Designing a minibinder against regulatory protein GemA

The target, regulatory protein GemA: MSRLLNKKANLIRLIHIAKQQVGMSEGEYRTLLATVSRGKTSSKDLTAEQLETVLRHMKAQGFEVSQSPSRAEEWQGFATQYDKLRDLWKKLYAEGKVRHNTDHALHSFCAKHGGETWRENGNIQSRLIERLKNWLSRD

The starting minibinder, 65 residues long: SEEEKEKIREELLEYIEDAYLEMIETALSEVEKNLGGSPEVFEKVFEILEKFYNFIMKVIEEYFQ

Here is the predicted structure of the unmutated complex.
């Protein structure tokens, strides 16, 4: 595989991961592509530089490049994602940003912001994790 | 002629590379739409498409030796 083709393929992969993490709608995504490329709505038609610009825009919307998500490791961690949520909640409590350091309080927050199916959906849990990280980093 | 074979090979490779990028875009969009789009599923789909691309390229290279 050529270096340029490989670079583009990986950028498209990261863009879709970022799109999901920031909650960007399909319409917003296609508009962003078109804005960056002056009319192209498929990522295959963008240059590598244009794809980098799209990803940079998504990073500005709160996408954190923590490493490329490890394939199996991230999914082995539905319990690990929950443990990460609980760890972040404890940190928010220690900083006085939340009133109660209980599982009930955490679950109420997750249901309110992620919907009642949040425990069965790793994408919702990933978005909740990013929400808590962003909250923790604010003053 | 060898010149014609090389021209055909180059056109086919360009088509396959373009198709590969479109398959990634379409597959990841459909996974998000239909399966929720978890990062693990994205990575697995990406791996499958990459392996498929490499297989196709191997076949083409053997044909055009």
């Amino acid at each position: 595989m050529s270096r340029l083709l490989n670079k583009k393929a990986n950028l498209i992969r990261l863009i879709h991961i970022a799109k999901q993490q920031v909650g960007m709608s399909e319409g917003e995504y296609r508009t962003l592509l078109a804005t960056v490329s002056r009319g192209k709505t498929s990522s295959k038609d963008l240059t590598a530089e244009q794809l980098e610009t799209v990803l940079r825009h998504m990073k500005a919307q709160g996408f954190e490049v923590s490493q490329s998500p490890s394939r199996a490791e991230e999914w082995q961690g539905f319990a690990t994602q929950y443990d990460k949520l609980r760890d972040l909640w404890k940190k928010l409590y220690a900083e006085g940003k939340v009133r109660h350091n209980t599982d009930h309080a955490l679950h109420s927050f997750c249901a309110k912001h992620g919907g009642e199916t949040w425990r069965e959906n790793g994408n919702i849990q990933s978005r909740l994790i990013e929400r808590l990280k962003n909250w923790l980093s604010r003053d | 002629s060898e010149e014609e074979k090389e021209k055909i090979r180059e056109e086919l490779l360009e088509y396959i590379e373009d198709a590969y990028l479109e398959m990634i875009e379409t597959a990841l969009s459909e996974v998000e739409k239909n399966l929720g789009g978890s990062p693990e599923v994205f990575e697995k789909v990406f791996e499958i498409l990459e392996k498929f691309y490499n297989f196709i390229m191997k076949v083409i290279e053997e044909y055009f030796q």

The site on GemA is mostly helical. Target Met1, Leu5, Ala9, Ile12 and Ile17 offer nonpolar surface, bordered by the positive charges of target Lys8, Arg13, Lys19 and Lys44. Target His16, Tyr29, Arg30 and Ser43 form a polar cluster. The binder meets this site with two helices joined by a loop.

All structures and binding outcomes here are predictions, with no laboratory measurement behind them. Each design mutates the running best, initially the starting sequence, and is compared with it. Residues belong to the binder unless marked as the target's.

Design 1. What does p.Glu17Arg + p.Glu40Thr + p.Phe46Tyr do to binding? Result: Predicted binding is much weaker. On helix 1, Arg17 rests against target Leu5 as the glutamate does, and on helix 2, position 40 stays unengaged. Tyr46 keeps the phenylalanine's packing on target Ala9 and Arg13 but trades packing on target Asn10 for a hydrogen bond to its backbone. These small changes do not explain so large a loss.

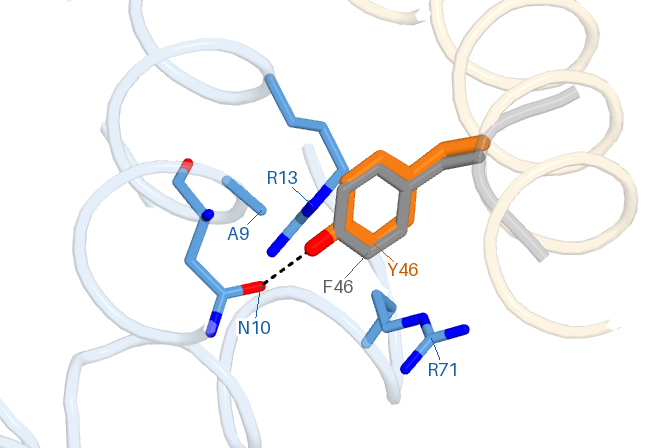
The p.Phe46Tyr mutation, with the old side chain gray, the new one orange, and target Ala9, Asn10 and Arg13 blue. In every panel, a dashed line is a polar contact in that particular model; the text follows the consensus of the predictions, so the two can differ.

Design 2. How does p.Glu32Gln + p.Ser38Tyr + p.Glu47Gln fare? Result: It underperforms in silico. On helix 1, neutral Gln32 replaces a salt bridge to target Lys19 with a hydrogen bond and also touches target Gln20. Positions 38 and 47 make no lasting contact before or after. Elsewhere, Ser29 loses its hydrogen bond to target Arg30 and Phe42 leaves target His16, so the cost may be spread over several positions.

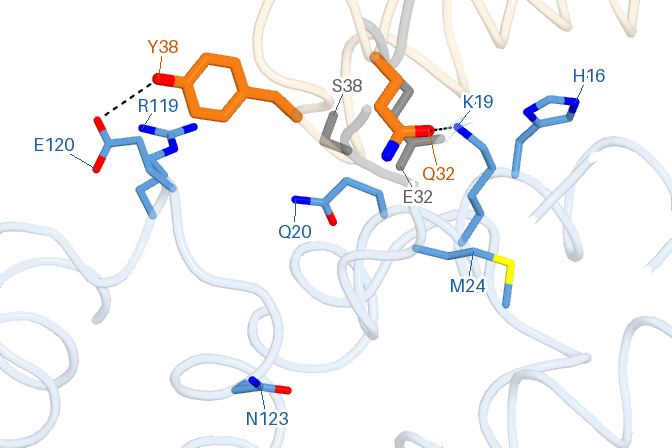
The p.Glu32Gln + p.Ser38Tyr mutations, with target His16, Lys19 and Gln20.

Design 3. Does p.Glu17Tyr + p.Ser38Tyr + p.Glu50Ile + p.Asn54Val help or hurt? Result: It is predicted to be strongly deleterious. No reliable complex emerges, so the new contacts are unknown. In the running best, Glu17 lies against target Leu5, Glu50 and Asn54 of helix 2 graze target Met1, and loop residue Ser38 has no stable partner. Such light contacts leave the outcome unexplained.

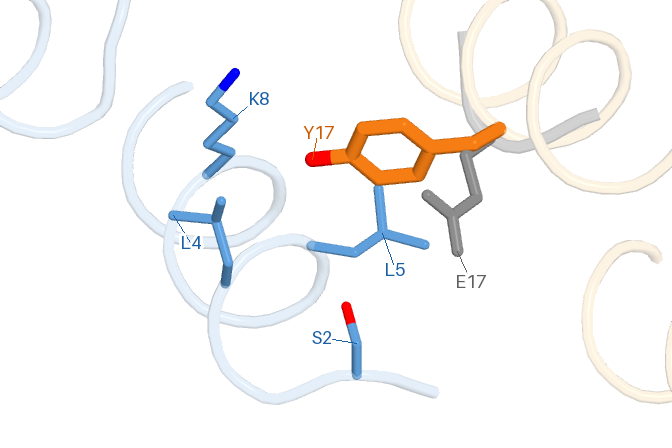
The p.Glu17Tyr mutation laid onto the earlier pose, with target Leu4, Leu5 and Lys8.

Design 4. What follows from p.Ile24Val + p.Glu32Tyr + p.Glu50Asp? Result: The set is predicted to diminish binding greatly. The binder can no longer be placed with confidence. Ile24, on helix 1, normally covers target Ala9 and Ile12, and the shorter valine may leave a gap there. Tyrosine also brings a bulky ring to the position facing target Lys19, and the effects cannot be separated.

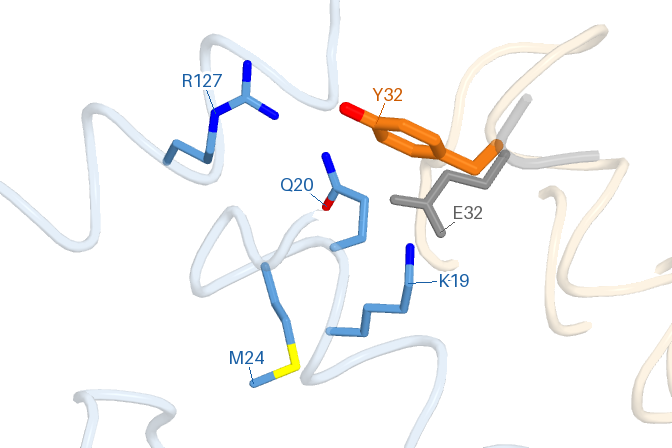
The p.Glu32Tyr mutation laid onto the earlier pose, with target Lys19 and Gln20.

Design 5. How does p.Leu21Ile + p.Ile24Phe + p.Glu25Arg + p.Glu47Phe compare? Result: It underperforms badly in silico, with no dependable binding arrangement. In the running best, Glu25 on helix 1 hydrogen-bonds to target His16, Tyr29 and Ser43 and forms a salt bridge with target Arg30. Arginine would probably turn that attraction into repulsion. Reshaping Leu21 and Ile24 may also spoil their fit around target Ala9 and Ile12.

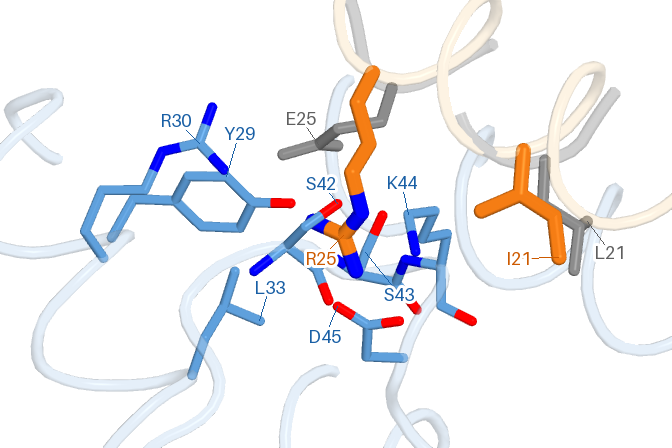
The p.Glu25Arg + p.Leu21Ile mutations laid onto the earlier pose, with target Tyr29, Arg30, Ser43 and Lys44.

Design 6. What is the effect of p.Glu25His + p.Gly36Asp + p.Glu47Leu? Result: Predicted binding is far weaker, and the binder's placement is uncertain. Histidine lacks the negative charge that pairs Glu25 with target Arg30, a plausible cause. Gly36 only brushes target Gln20, although replacing a glycine could strain the loop, and Glu47 has no steady contact to lose.

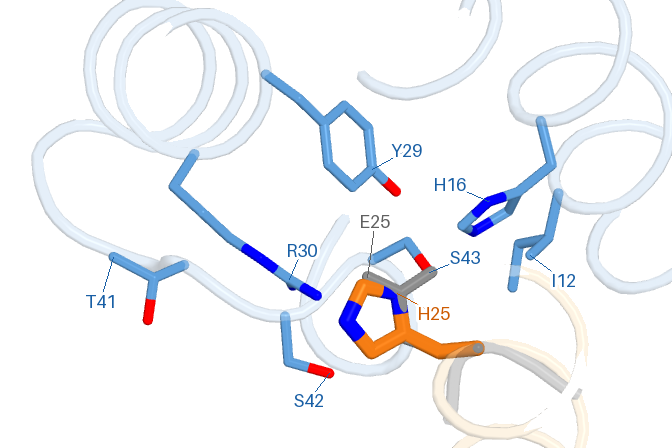
The p.Glu25His mutation laid onto the earlier pose, with target His16, Tyr29, Arg30 and Ser43.

Design 7. Where does p.Ile24Met + p.Gly37His + p.Glu50Arg lead? Result: It is predicted to diminish binding sharply. Met24 keeps the isoleucine's contact with target Ile12 but misses target Ala9. His37 and Arg50 settle against target Gln20 and Met1, respectively, which their predecessors only skim. Meanwhile, Ser29 loses its hydrogen bond to target Arg30, and Phe42 and Glu43 lose some packing. Added contacts at the edges apparently fail to offset these losses.

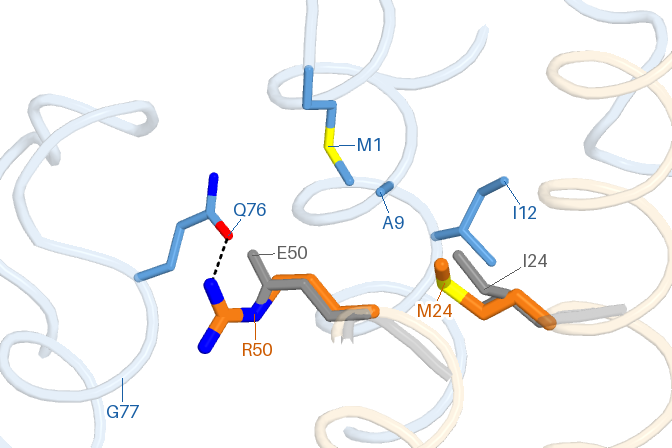
The p.Ile24Met + p.Glu50Arg mutations with target Met1, Ala9 and Ile12, the old binder laid onto the new pose.

Design 8. What happens with p.Asp18Gln + p.Ser29His + p.Glu40Leu + p.Val41Tyr? Result: The combination is predicted to be highly deleterious. On helix 1, Gln18 gives up the salt bridge to target Lys44, and His29 leans on target Glu26 instead of bonding to target Arg30. On helix 2, Leu40 and Tyr41 newly reach target Trp75 and Tyr82, outside the original site. The lost polar pairings may matter more than this extra surface.

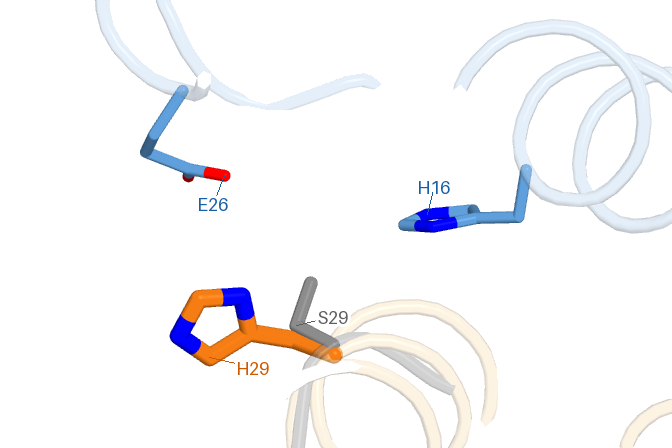
The p.Ser29His mutation with target His16 and Glu26, the old binder laid onto the new pose.

Design 9. How does p.Glu2Lys + p.Pro39Ile + p.Phe42Met fare? Result: It is predicted to boost binding and becomes the running best, with all three mutations carried forward. At the start of helix 2, Pro39 has no stable partner, whereas Ile39 packs against target Ile17 and Gln21. Met42 keeps the phenylalanine's contacts with target His16 and Gln20 but leaves target Ile17. Position 2 stays unengaged, so the rearranged packing is the likely source of the gain.

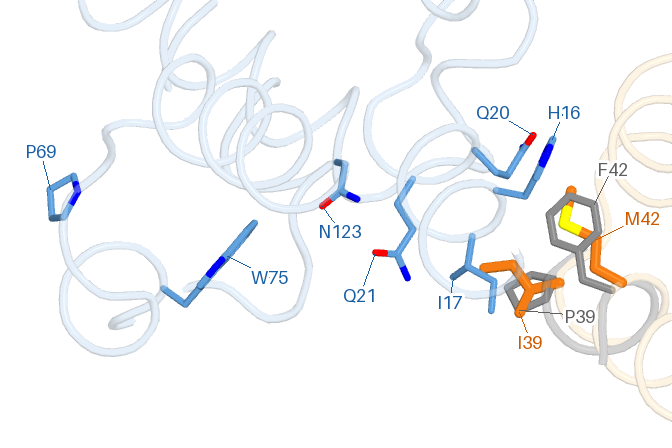
The p.Phe42Met + p.Pro39Ile mutations, with target His16, Ile17, Gln20 and Gln21.

Design 10. Does p.Leu21Ile + p.Glu32Trp + p.Gly37Asn help or hurt? Result: Predicted binding is much weaker. Ile21 retains the leucine's contacts with target Leu5, Lys8, Ala9 and Lys44 but loses target Ile12, perhaps because it branches closer to the backbone. Trp32 lies on target Lys19 and Gln20 without the salt bridge, and Asn37 gains a backbone hydrogen bond with target Gln20. Glu22 and Glu25 lose hydrogen bonds to target Ser42 and Tyr29, respectively, suggesting a disturbance along helix 1.

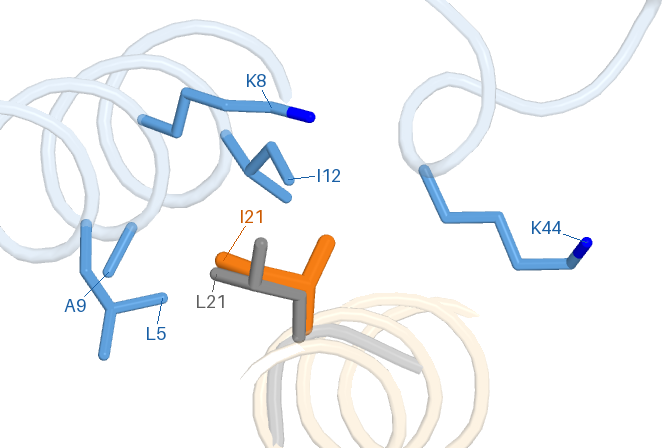
The p.Leu21Ile mutation with target Leu5, Ala9, Ile12 and Lys44, the old binder laid onto the new pose.

Design 11. What does p.Glu17Asn + p.Glu22Ala + p.Glu25Ala + p.Leu28Ile do? Result: It underperforms by a wide margin in silico, yielding no trustworthy complex. Alanine cannot supply the hydrogen bond from Glu22 to target Ser42 or the polar network of Glu25, which probably contributes. Packing from position 17 to target Leu5 and from position 28 to target His16 may suffer too.

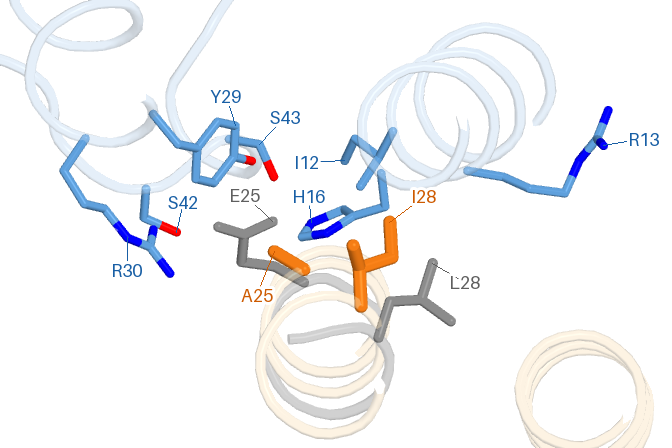
The p.Glu25Ala + p.Leu28Ile mutations laid onto the earlier pose, with target His16, Tyr29, Arg30 and Ser43.

Design 12. How does p.Leu21Glu + p.Ile39Val + p.Phe46Gly + p.Glu50Asp compare? Result: It is predicted to be severely deleterious, and the binder finds no convincing position. Glu21 would put a charge where leucine nestles among target Leu5, Ala9 and Ile12. Gly46 removes the ring that covers target Ala9, Asn10 and Arg13. Either burying a charge or opening a cavity could account for the loss.

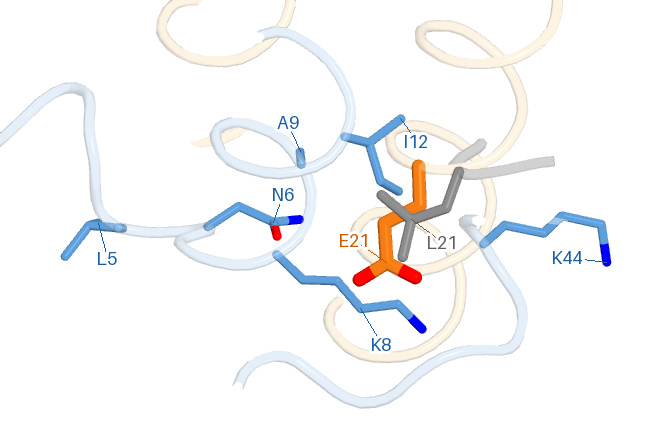
The p.Leu21Glu mutation, with target Leu5, Lys8, Ala9, Ile12 and Lys44.

Design 13. What follows from p.Glu22Asp + p.Ser29Thr + p.Glu32Ala + p.Lys33Ile? Result: Predicted binding is stronger, and all four helix 1 mutations enter the running best. Thr29 hydrogen-bonds to target Arg30, which Ser29 only grazes in design 9. Ala32 surrenders the salt bridge to target Lys19 but removes a negative charge near target Glu26, and Ile33 packs on that glutamate where lysine has no steady contact. Asp22 stays against target Lys44 without the bond to target Ser42, and Asp18 regains its salt bridge to that lysine. Less repulsion and new contacts plausibly outweigh the losses, though no mutation is tested alone.

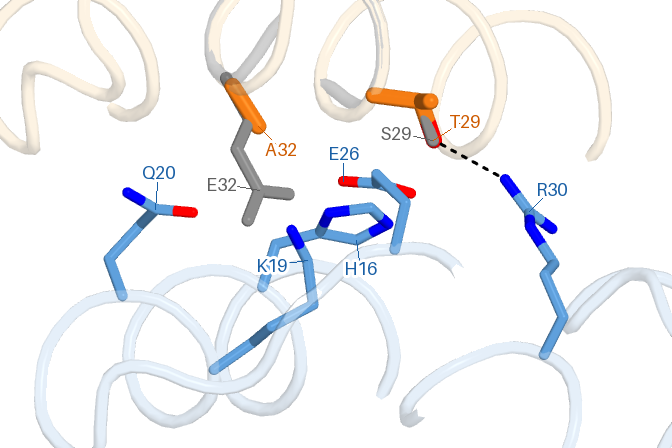
The p.Glu32Ala + p.Ser29Thr mutations with target Lys19, Glu26 and Arg30, the old binder laid onto the new pose.

Design 14. What is the effect of p.Ala32Leu + p.Ile33Met + p.Glu43Lys + p.Glu50Gln? Result: The set is predicted to diminish binding greatly. On helix 2, Lys43 loses the glutamate's salt bridge to target Arg13 and its packing on target Ile17, making charge reversal a likely contributor. Met33 slips off target Glu26, and position 50 remains peripheral. Leu32 packs more fully than alanine, against target His16, Lys19 and Gln20, without rescuing the design.

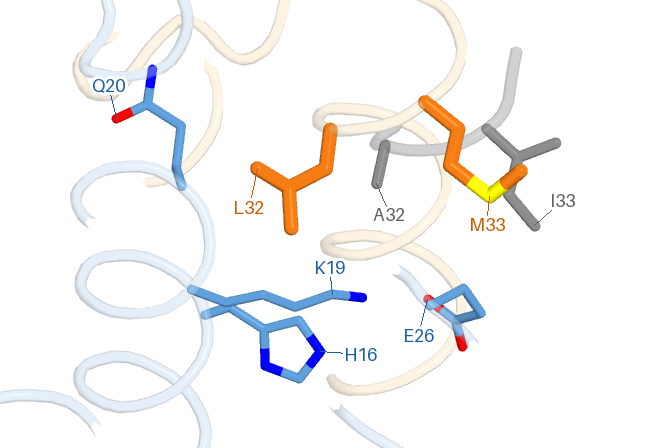
The p.Ala32Leu + p.Ile33Met mutations, with target His16, Lys19, Gln20 and Glu26.

Design 15. Where does p.Ala27Gly + p.Ile39Pro + p.Met42Leu + p.Glu50Gln lead? Result: It underperforms in silico. Restoring Pro39 removes packing on target Ile17 and Gln21, consistent with a role for isoleucine in design 9. Leu42 touches target Ile17 instead of target His16 and Gln20, while Gln50 stays marginal. Gly27 has no target partner but could loosen helix 1, where Leu21 and Ile33 lose contact with target Ile12 and Glu26, respectively.

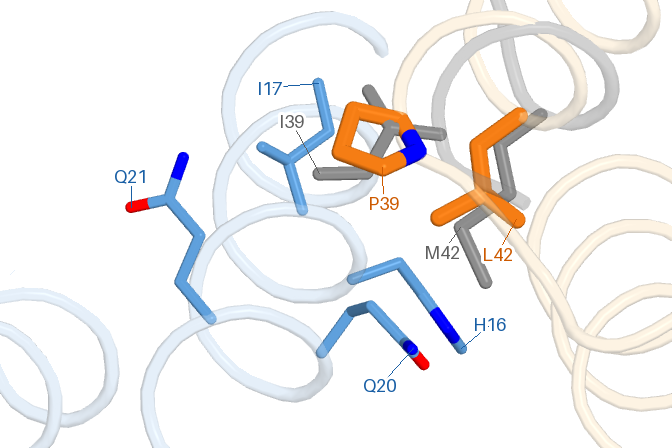
The p.Met42Leu + p.Ile39Pro mutations, with target His16, Ile17, Gln20 and Gln21.

Design 16. What happens with p.Glu25Ile + p.Ile39Val + p.Phe46Ile + p.Glu50Asp? Result: Predicted binding is far weaker, with no credible model of the complex. An isoleucine side chain at position 25 cannot bond to target His16, Tyr29, Arg30 or Ser43, which may leave this cluster unsatisfied. Smaller side chains at positions 39 and 46 could also thin the packing of helix 2.

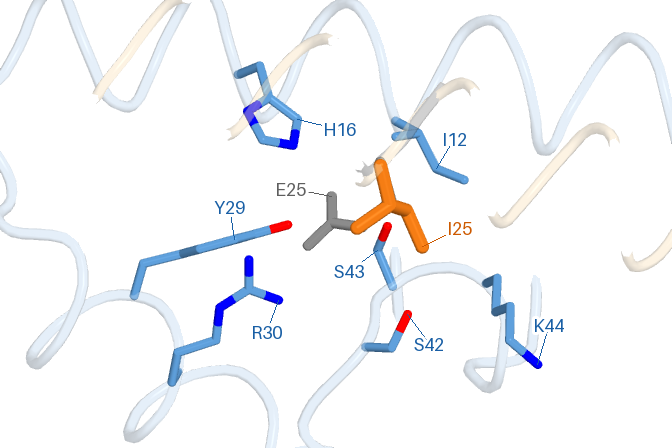
The p.Glu25Ile mutation laid onto the earlier pose, with target His16, Tyr29, Arg30 and Ser43.

Design 17. How does p.Ile24Met + p.Ile33Phe + p.Glu40Trp + p.Tyr53Trp fare? Result: It is predicted to be strongly deleterious. Met24 again misses target Ala9, Phe33 leaves target Glu26, and Trp53 on helix 2 keeps target Leu5 but loses target Met1. The binder shifts, with Trp40, Ile39 and Glu43 reaching target Trp75, Glu74 and Arg71, respectively. The larger side chains may be pushing it out of its original fit.

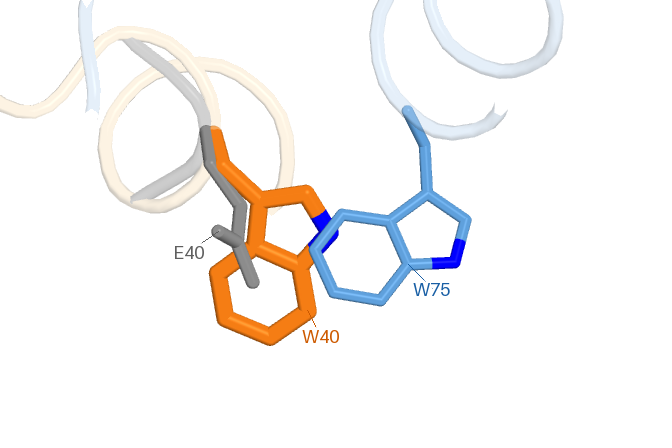
The p.Glu40Trp mutation with target Trp75, the old binder laid onto the new pose.

The overall best is design 13, which outperforms the start in silico and has a confidently predicted interface. It carries p.Glu2Lys + p.Glu22Asp + p.Ser29Thr + p.Glu32Ala + p.Lys33Ile + p.Pro39Ile + p.Phe42Met.

Its sequence: SKEEKEKIREELLEYIEDAYLDMIETALTEVAINLGGSIEVMEKVFEILEKFYNFIMKVIEEYFQ

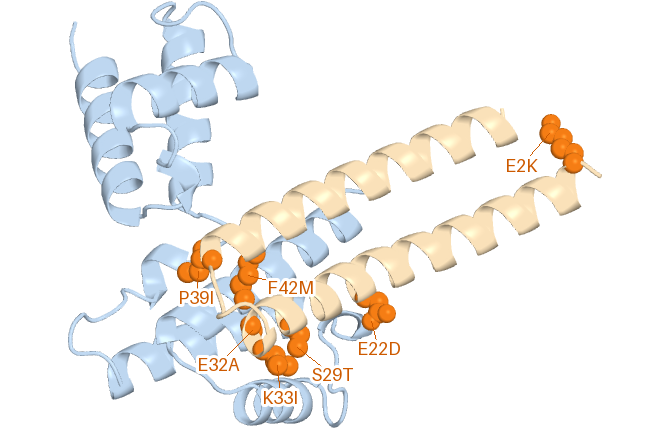
The final complex, with the target pale blue, the binder pale orange, and side chains that differ from the start as orange spheres.

What does GemA want from a binder? Because the mutations come in groups, preferences at single positions are inferences. The predictions favor a closely fitted nonpolar face: Leu21 and Ile24 over target Ala9 and Ile12, Phe46 against target Ala9, Asn10 and Arg13, and Tyr20 and Tyr53 on target Met1 and Leu5. Leu28, Ile39 and Met42 extend this face across target His16, Ile17, Gln20 and Gln21.

They also favor acidic side chains facing the target's positive charges: above all Glu25 in the polar cluster around target Arg30, along with Glu43 at target Arg13 and Asp18 at target Lys44. Near target Glu26 and Arg30, the preferred combination is hydrogen-bonding Thr29, small uncharged Ala32 and nonpolar Ile33. The predictions argue against replacing Glu25, reshaping Leu21, Ile24 or Phe46, reversing the charge at position 43, or adding bulk at the rim at the expense of central contacts.